Designing a minibinder against a DUF35 protein from Pseudacidovorax

A strand tyrosine stands out in this site: three prolines and a phenylalanine of the starting binder gather around it. The target is a DUF35 domain-containing protein from Pseudacidovorax, and the 89-residue minibinder meets it mainly through a long loop and its second and third helices. All structures and effects on binding here are computed predictions, not measurements.

Target sequence: MPWLDACAQSALTYGHCAACGKAHFYPRPHCPHCHASDTGRATSAGIGAIYSWTTVHSKAASYTLAYVRLEEGFTMLTHLVGDPPVDGWHVGLSVVLGWVVTANGQNMPVFQQNRTNKEQAA

Starting binder: HSYKERMKRRAREIADMIRAVAAAAEDDDDGPFTMPKPPEDELKEDMEDFMMQFRFFFKLMLGEQIKNKKALEQMADQFEQMFQEILDQ

The predicted pose of the binder on its target:
């Protein structure tokens, strides 16, 4: 599966429509925005902002699910990892792509607060 | 046959996949599960994208992570309800 193959190389890919220039996440033969068949794949810079989030509490550990809107114009479901800001996660917080390896050895995208120099943002 | 009916069936199939995992899970006293809210305008424009994202995310990450039957049942119910409500608009 091409998306998973790209993840194995630490690359987050998304769908790009050559006809209208808009992004979508899940690969498909027709653009969901303009219905053209001229779709392809591109690699995200991995910079986005939190659209929504929830923290799930369990006895073993808490984990945070989020929809993140990428600068390229698509939104994806993911985990927020690492320490949140002092006041907690919030809508609009700048986040950057990271990677975790699942128990089955699959490299998967996650997002963390942007604590590095913002000048490298695409 | 129709797009609406196909999307309703797909949402139920994904919810039932989660429920099958829940059937094998242990009963636990964890707190409630709540899904983050997707951007509704983007979701309505491309429902398939958000369903397939969720299906991949569950199969590759969440299914390993969530061992609580109640949380899995809540996830399946919330997922299905969200799509059914939007499709019935």
């Amino acid at each position: 599966m091409p998306w998973l193959d790209a993840c194995a190389q630490s690359a987050l890919t998304y769908g790009h429509c050559a006809a209208c220039g808009k992004a979508h996440f899940y690969p498909r033969p027709h653009c969901p925005h303009c219905h053209a068949s001229d779709t392809g794949r591109a690699t995200s810079a991995g910079i986005g902002a939190i659209y929504s989030w929830t923290t799930v509490h369990s006895k073993a550990a808490s984990y945070t699910l989020a929809y993140v809107r990428l600068e390229e114009g698509f939104t994806m479901l993911t985990h927020l990892v690492g320490d949140p800001p002092v006041d907690g996660w919030h809508v609009g917080l700048s986040v950057v792509l990271g990677w975790v390896v699942t128990a089955n050895g699959q490299n998967m995208p996650v997002f963390q607060q942007n604590r590095t120099n913002k000048e490298q943002a695409a | 046959h129709s797009y609406k009916e196909r999307m309703k069936r797909r949402a139920r199939e994904i919810a039932d996949m989660i429920r099958a995992v829940a059937a094998a899970a242990e009963d636990d006293d964890d707190g409630p599960f709540t899904m983050p809210k997707p951007p509704e305008d983007e979701l309505k424009e491309d429902m398939e994208d958000f369903m397939m994202q969720f299906r991949f995310f569950f199969k590759l990450m969440l299914g390993e992570q969530i061992k609580n039957k109640k949380a899995l049942e809540q996830m399946a119910d919330q997922f299905e309800q969200m799509f059914q409500e939007i499709l019935d608009q």

Each variant makes several swaps in the binder and is compared with the baseline, the best design so far.

1. Leucine in place of each of Asp30, Phe33 and Phe50, with asparagine in place of Phe57, is predicted to weaken binding. In the binder's third helix, Phe57 lies against target Leu65, Leu77, Thr78 and His79; asparagine reaches only Leu77, albeit with a hydrogen bond to its backbone. Leu50 loses target Tyr67, and Leu33 in the loop loses target Leu65. The missing aromatic surface probably outweighs Leu30's new contacts with target Val56 and Ser58.

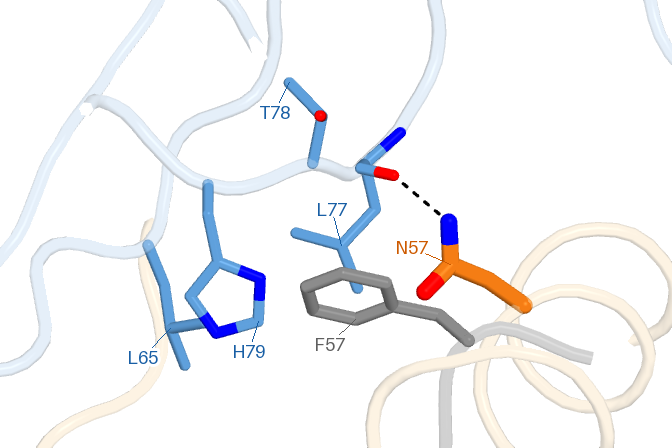
Asparagine (orange, new) in place of Phe57 (gray, old), with target Leu65, Leu77, Thr78 and His79 in blue. Only one of the repeated predictions is pictured each time, with dashes for its possible hydrogen bonds; some don't hold up in repeat predictions, and the text doesn't count them.

2. With valine in place of Glu42 and threonine in place of Ile66, the variant ranks lower. Glu42, in the second helix, forms a salt bridge with target Arg69 and a hydrogen bond with target Thr75, and a valine side chain can make neither. That is a likely cost, even though binder Asp41 takes up the arginine. In the loop after the third helix, Thr66 trades packing against target Tyr63 for a hydrogen bond.

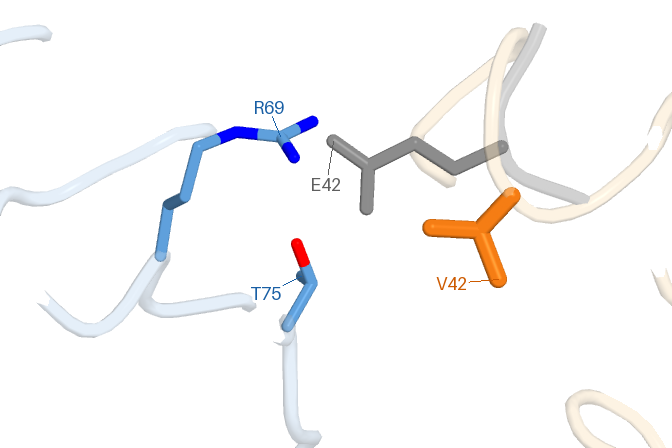
Valine in place of Glu42, beside target Arg69 and Thr75.

3. Glutamate in place of Asp29, glycine in place of Asp49, methionine in place of Phe56 and asparagine in place of Leu60 are together computed to be favorable. In the third helix, flexible Met56 keeps target Met1 and Tyr26 and adds Trp3 and Phe25, while Asn60 keeps target Met108 and adds Leu4. Gly49 gives up a salt bridge to target Arg28 and hydrogen bonds to the target backbone; perhaps these did not repay the cost of stripping water from a carboxylate. Loop position 29 stays peripheral. No single swap can take the credit, and all four enter the baseline.

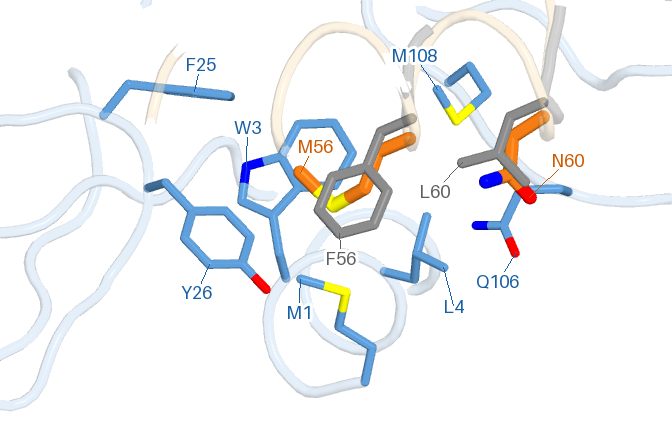
Methionine in place of Phe56 and asparagine in place of Leu60, near target Met1, Trp3, Leu4, Phe25, Tyr26 and Met108.

4. Phenylalanine in place of Lys37, asparagine in place of both Met52 and Gln53, and leucine in place of Ile66 leave the ranking about the same and are not kept. Position 37 bonds to target Ser52 through its backbone with either side chain. Asn53 preserves glutamine's hydrogen bond to the backbone of target Leu77, suggesting that a shorter amide suffices. Asn52 largely withdraws from target Tyr26, and position 66 moves from target Tyr63 to Val56.

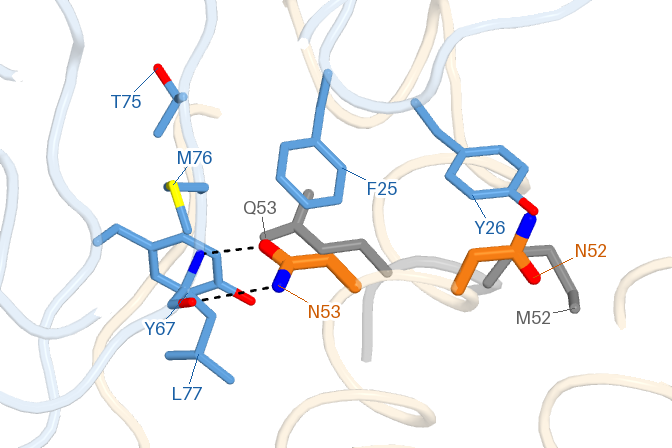
Asparagine in place of both Gln53 and Met52, with target Phe25, Tyr26, Met76 and Leu77.

5. Arginine in place of Glu29 and phenylalanine in place of Leu62 are computed to be roughly neutral, so the baseline stands. Arg29 finds no lasting partner. In the third helix, Leu62 touches only target Leu65, whereas the ring also reaches Leu77, Thr78 and His79. Binder Phe57, however, leaves target Leu65 and His79 for other neighbors, so the packing seems to be redistributed with little net gain.

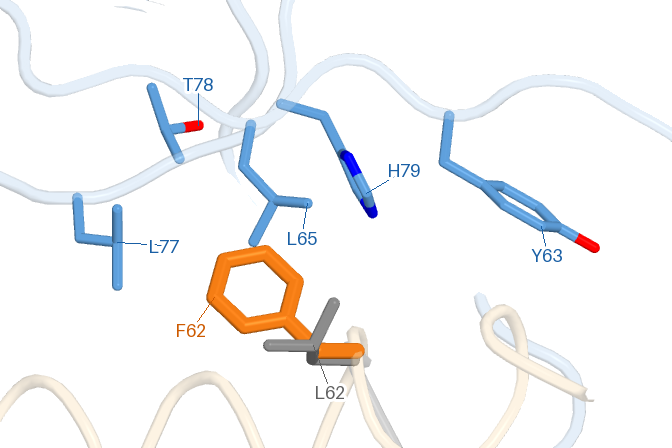
Phenylalanine in place of Leu62, among target Tyr63, Leu65, Leu77, Thr78 and His79.

6. A variant with aspartate in place of Asn60 and arginine in place of Glu64 ranks about level with the baseline and is set aside. Both new helix residues engage target His79, Asp60 by a hydrogen bond and Arg64 by packing. Meanwhile binder Met61 loses target His79 and Met108, and the gains and losses may cancel.

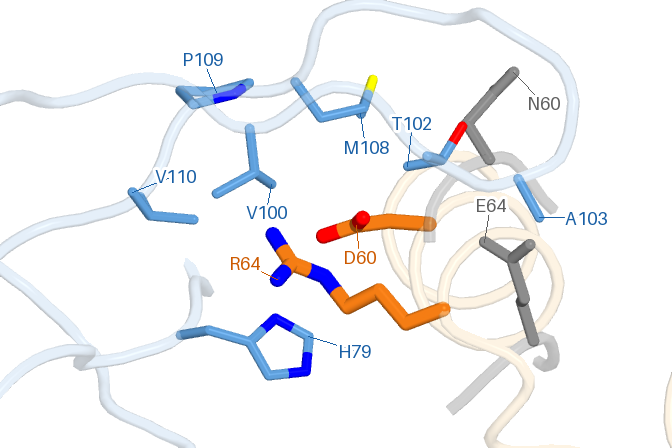
Arginine in place of Glu64 and aspartate in place of Asn60, near target His79, Ala103 and Met108.

7. Asparagine in place of Met35, phenylalanine in place of Pro39, serine in place of Gln53 and tyrosine in place of Met61 are predicted to destabilize the complex severely. The binder shifts on the target, and Phe39 occupies strand surface around target Ser52 and Trp53 that binder Pro36 vacates. Ser53 loses target Met76 and the bond to the Leu77 backbone. New hydrogen bonds from Asn35 and Tyr61 do not rescue the variant. A displaced loop is a plausible cause, though no swap is isolated.

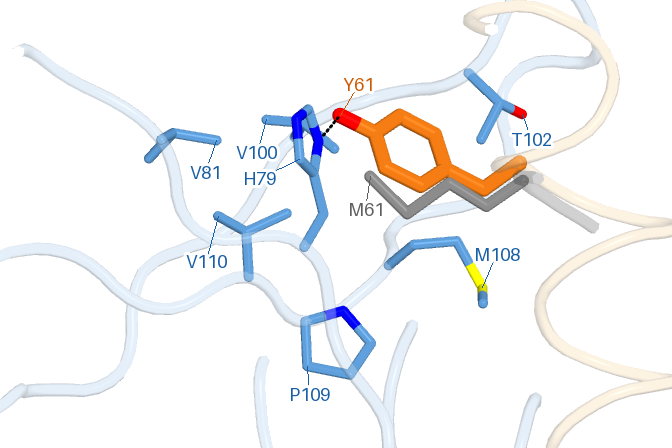
Tyrosine in place of Met61, with target His79, Val100, Thr102, Met108 and Val110.

8. Predicted binding hardly changes with valine in place of Gly31, glutamate in place of Lys44, phenylalanine in place of Met56 and alanine in place of Leu62, and none is carried forward. Positions 31 and 44 have little or no contact either way. Phe56 loses target Trp3 and Phe25, and Ala62 loses target Leu65. Apparently neither methionine's wider reach nor the leucine's contact is essential.

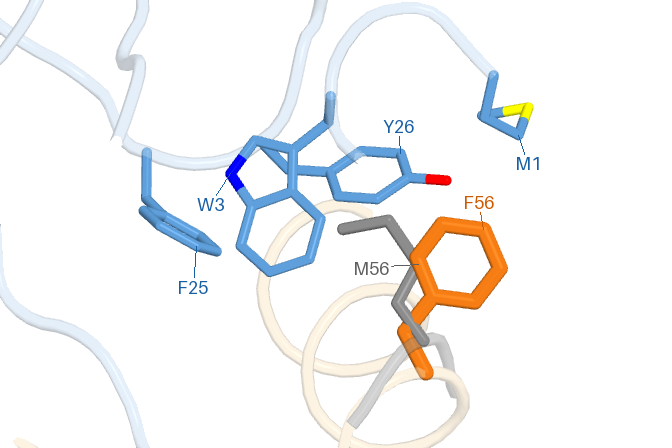
Phenylalanine in place of Met56, beside target Met1, Trp3, Phe25 and Tyr26.

9. Alanine in place of Asp30 with isoleucine in place of Gln53 is computed to be unfavorable. Ile53 rests against target Phe25 and Tyr26, but leaves Met76 and has no polar group to offer the Leu77 backbone. Since serine also lacks that bond and the tolerated asparagine keeps it, an amide probably matters here. Ala30 still touches target Ser58 but drops a hydrogen bond to the Lys59 backbone.

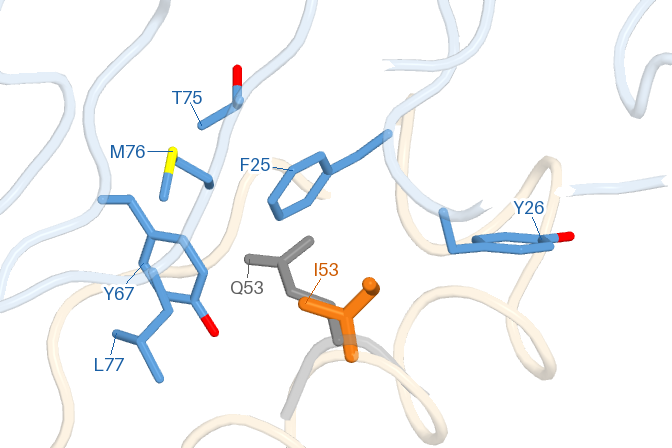
Isoleucine in place of Gln53, with target Phe25, Tyr26, Met76 and Leu77.

10. With aspartate in place of Glu29, arginine in place of Lys37, aspartate in place of Gly49 and phenylalanine in place of Met56, the design ranks lower. Asp49 recovers its salt bridge to target Arg28 and its bonds to the backbone of target Phe25 and Tyr26, while Phe56 loses those two aromatics. Contacts at 29 and 37 are unchanged. Because variant 8 tolerates Phe56, suspicion falls on Asp49: attractive-looking polar contacts need not be a net gain.

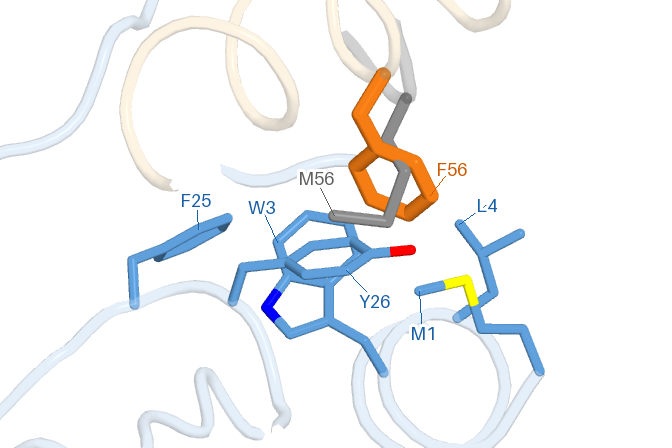
Phenylalanine in place of Met56, near target Met1, Trp3, Leu4, Phe25 and Tyr26.

11. Tyrosine in place of Phe50 and isoleucine in place of Ala71 are predicted to stabilize the complex, and both join the baseline. Tyr50 keeps an aromatic ring against target Tyr67. In the fourth helix, where alanine makes no lasting contact, the larger Ile71 reaches target Val56. Binder Glu64 also gains a hydrogen bond to target Asn104. The added hydrophobic contact is a reasonable explanation, although the two swaps are not tested separately.

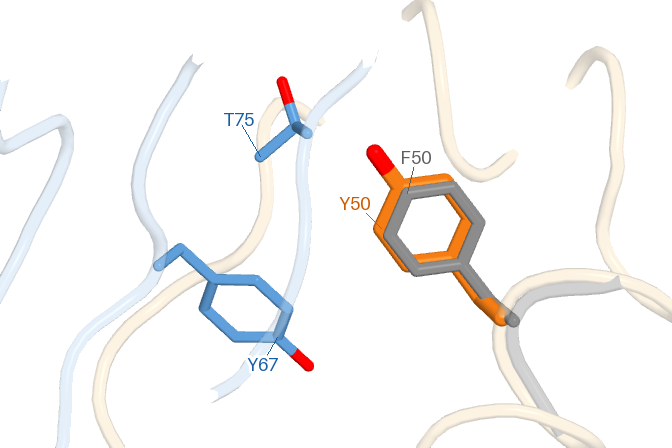
Tyrosine in place of Phe50, beside target Tyr67 and Thr75.

12. Glutamine in place of both Glu42 and Leu62 is predicted to weaken binding. Gln42 retains the hydrogen bond to target Thr75 but, being neutral, loses the salt bridge to target Arg69. Gln62 leaves target Leu65, a loss that variant 8 absorbs. Read alongside variant 2, this points to the negative charge at 42.

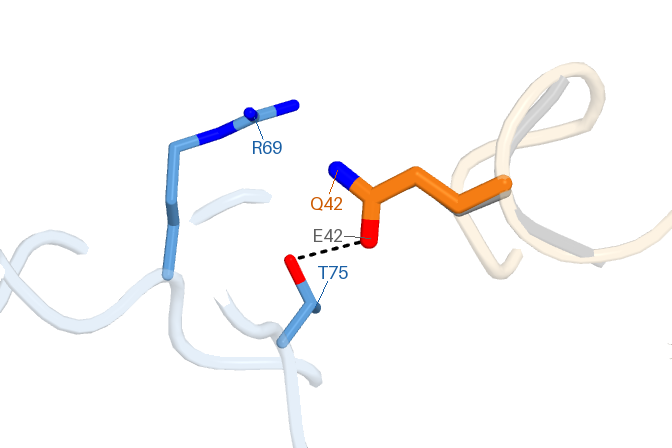
Glutamine in place of Glu42, with target Arg69 and Thr75.

13. The variant carrying leucine in place of Asp30 and valine in place of Pro39 ranks far lower. Leu30 lets go of target Ser58 and Lys59, while Val39 meets target Tyr51 and Thr75 just as proline does. The contacts do not explain so large a drop. Proline restricts the backbone and may hold this loop in shape, which would also fit variant 7.

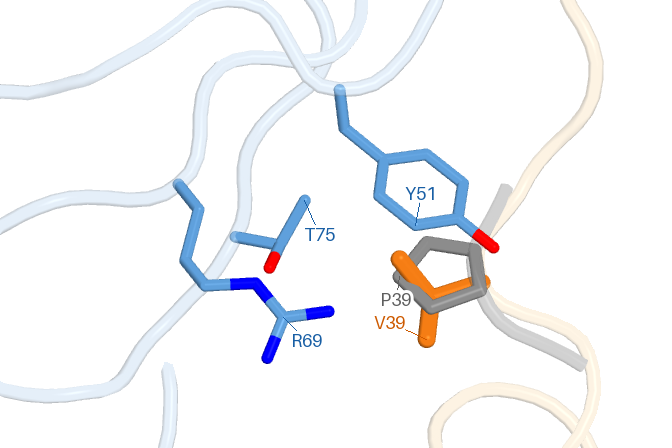
Valine in place of Pro39, near target Tyr51, Arg69 and Thr75.

14. Asparagine in place of Asp30 and aspartate in place of Glu64 make little computed difference, and the baseline stays. Asn30 loses target Ser58 and Lys59, and the shorter Asp64 no longer bonds to target Asn104. These contacts with the target's loops therefore look dispensable.

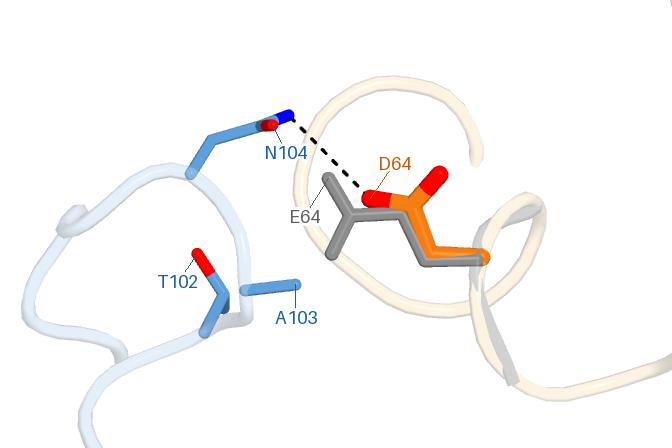
Aspartate in place of Glu64, beside target Thr102, Ala103 and Asn104.

15. Valine in place of Leu62 and proline in place of Gln65 are predicted to destabilize the complex. Val62 falls short of target Leu65. At the end of the third helix, Pro65 touches target Tyr63 but gives up glutamine's hydrogen bond and packing with target His79. Both new residues are poorer helix formers, so a disturbed helix may contribute.

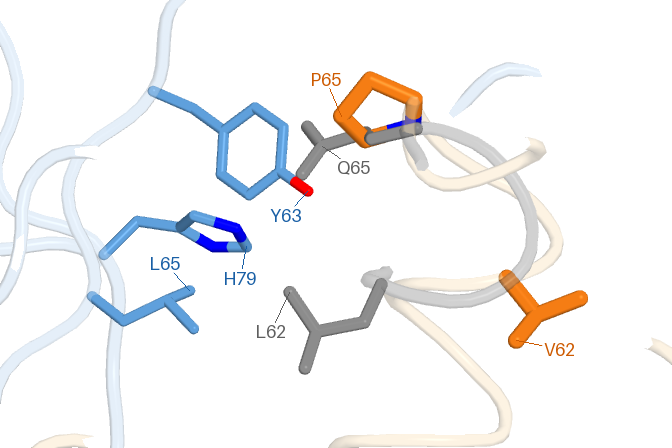
Proline in place of Gln65 and valine in place of Leu62, with target Tyr63, Leu65 and His79.

16. Leucine in place of Asp30 with isoleucine in place of Met52 is computed to be unfavorable. Ile52 still meets target Tyr26, but nearby binder Tyr50 moves from target Tyr67 to Thr75, perhaps in response to the branched side chain. Leu30 only grazes the target. Since asparagine sheds the same contacts without apparent cost, any penalty at 30 more likely reflects a nonpolar residue in this acidic loop.

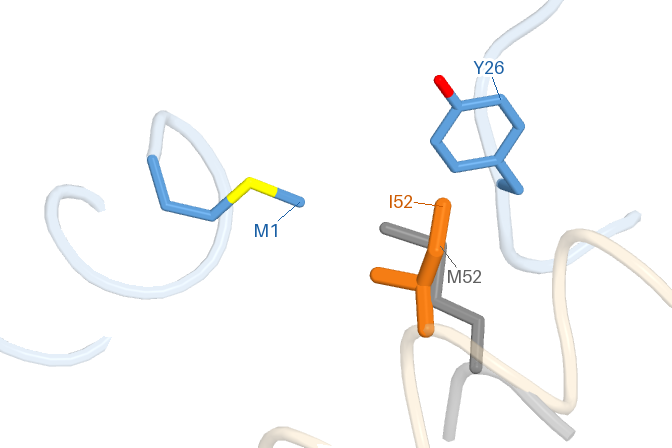
Isoleucine in place of Met52, near target Met1 and Tyr26.

The best design is variant 11, which ranks far higher than the start. It carries Glu29, Gly49, Met56 and Asn60 from variant 3, plus Tyr50 and Ile71, and its interface is predicted with confidence.

Final binder: HSYKERMKRRAREIADMIRAVAAAAEDDEDGPFTMPKPPEDELKEDMEGYMMQFRMFFKNMLGEQIKNKKILEQMADQFEQMFQEILDQ

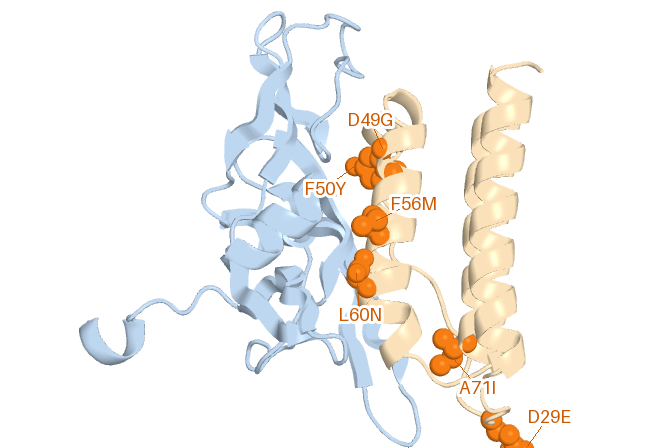
The final complex, with the target pale blue, the binder pale orange and side chains that differ from the start as orange spheres.

The predictions favor a binder that covers the target's strands with hydrophobic side chains, though every preference is inferred from grouped swaps. They favor aromatic rings at binder positions 50 and 57, facing target Tyr67 and Leu77 respectively, and a hydrophobic residue at 71 large enough to reach target Val56. The long loop contributes Phe33, backbone hydrogen bonds from 34 and 37, and its prolines, with Pro39 apparently the most sensitive position tested.

Among polar contacts, the predictions favor a negative charge at 42 opposite target Arg69 and an amide at 53 for the backbone of target Leu77. Glycine appears preferable to aspartate at 49, position 56 accepts methionine or phenylalanine, and 64 tolerates either charge. The changes to avoid, on these predictions, are shrinking the central aromatics, replacing Pro39, neutralizing Glu42, removing the amide at 53, and putting a nonpolar residue at 30 or proline at 65.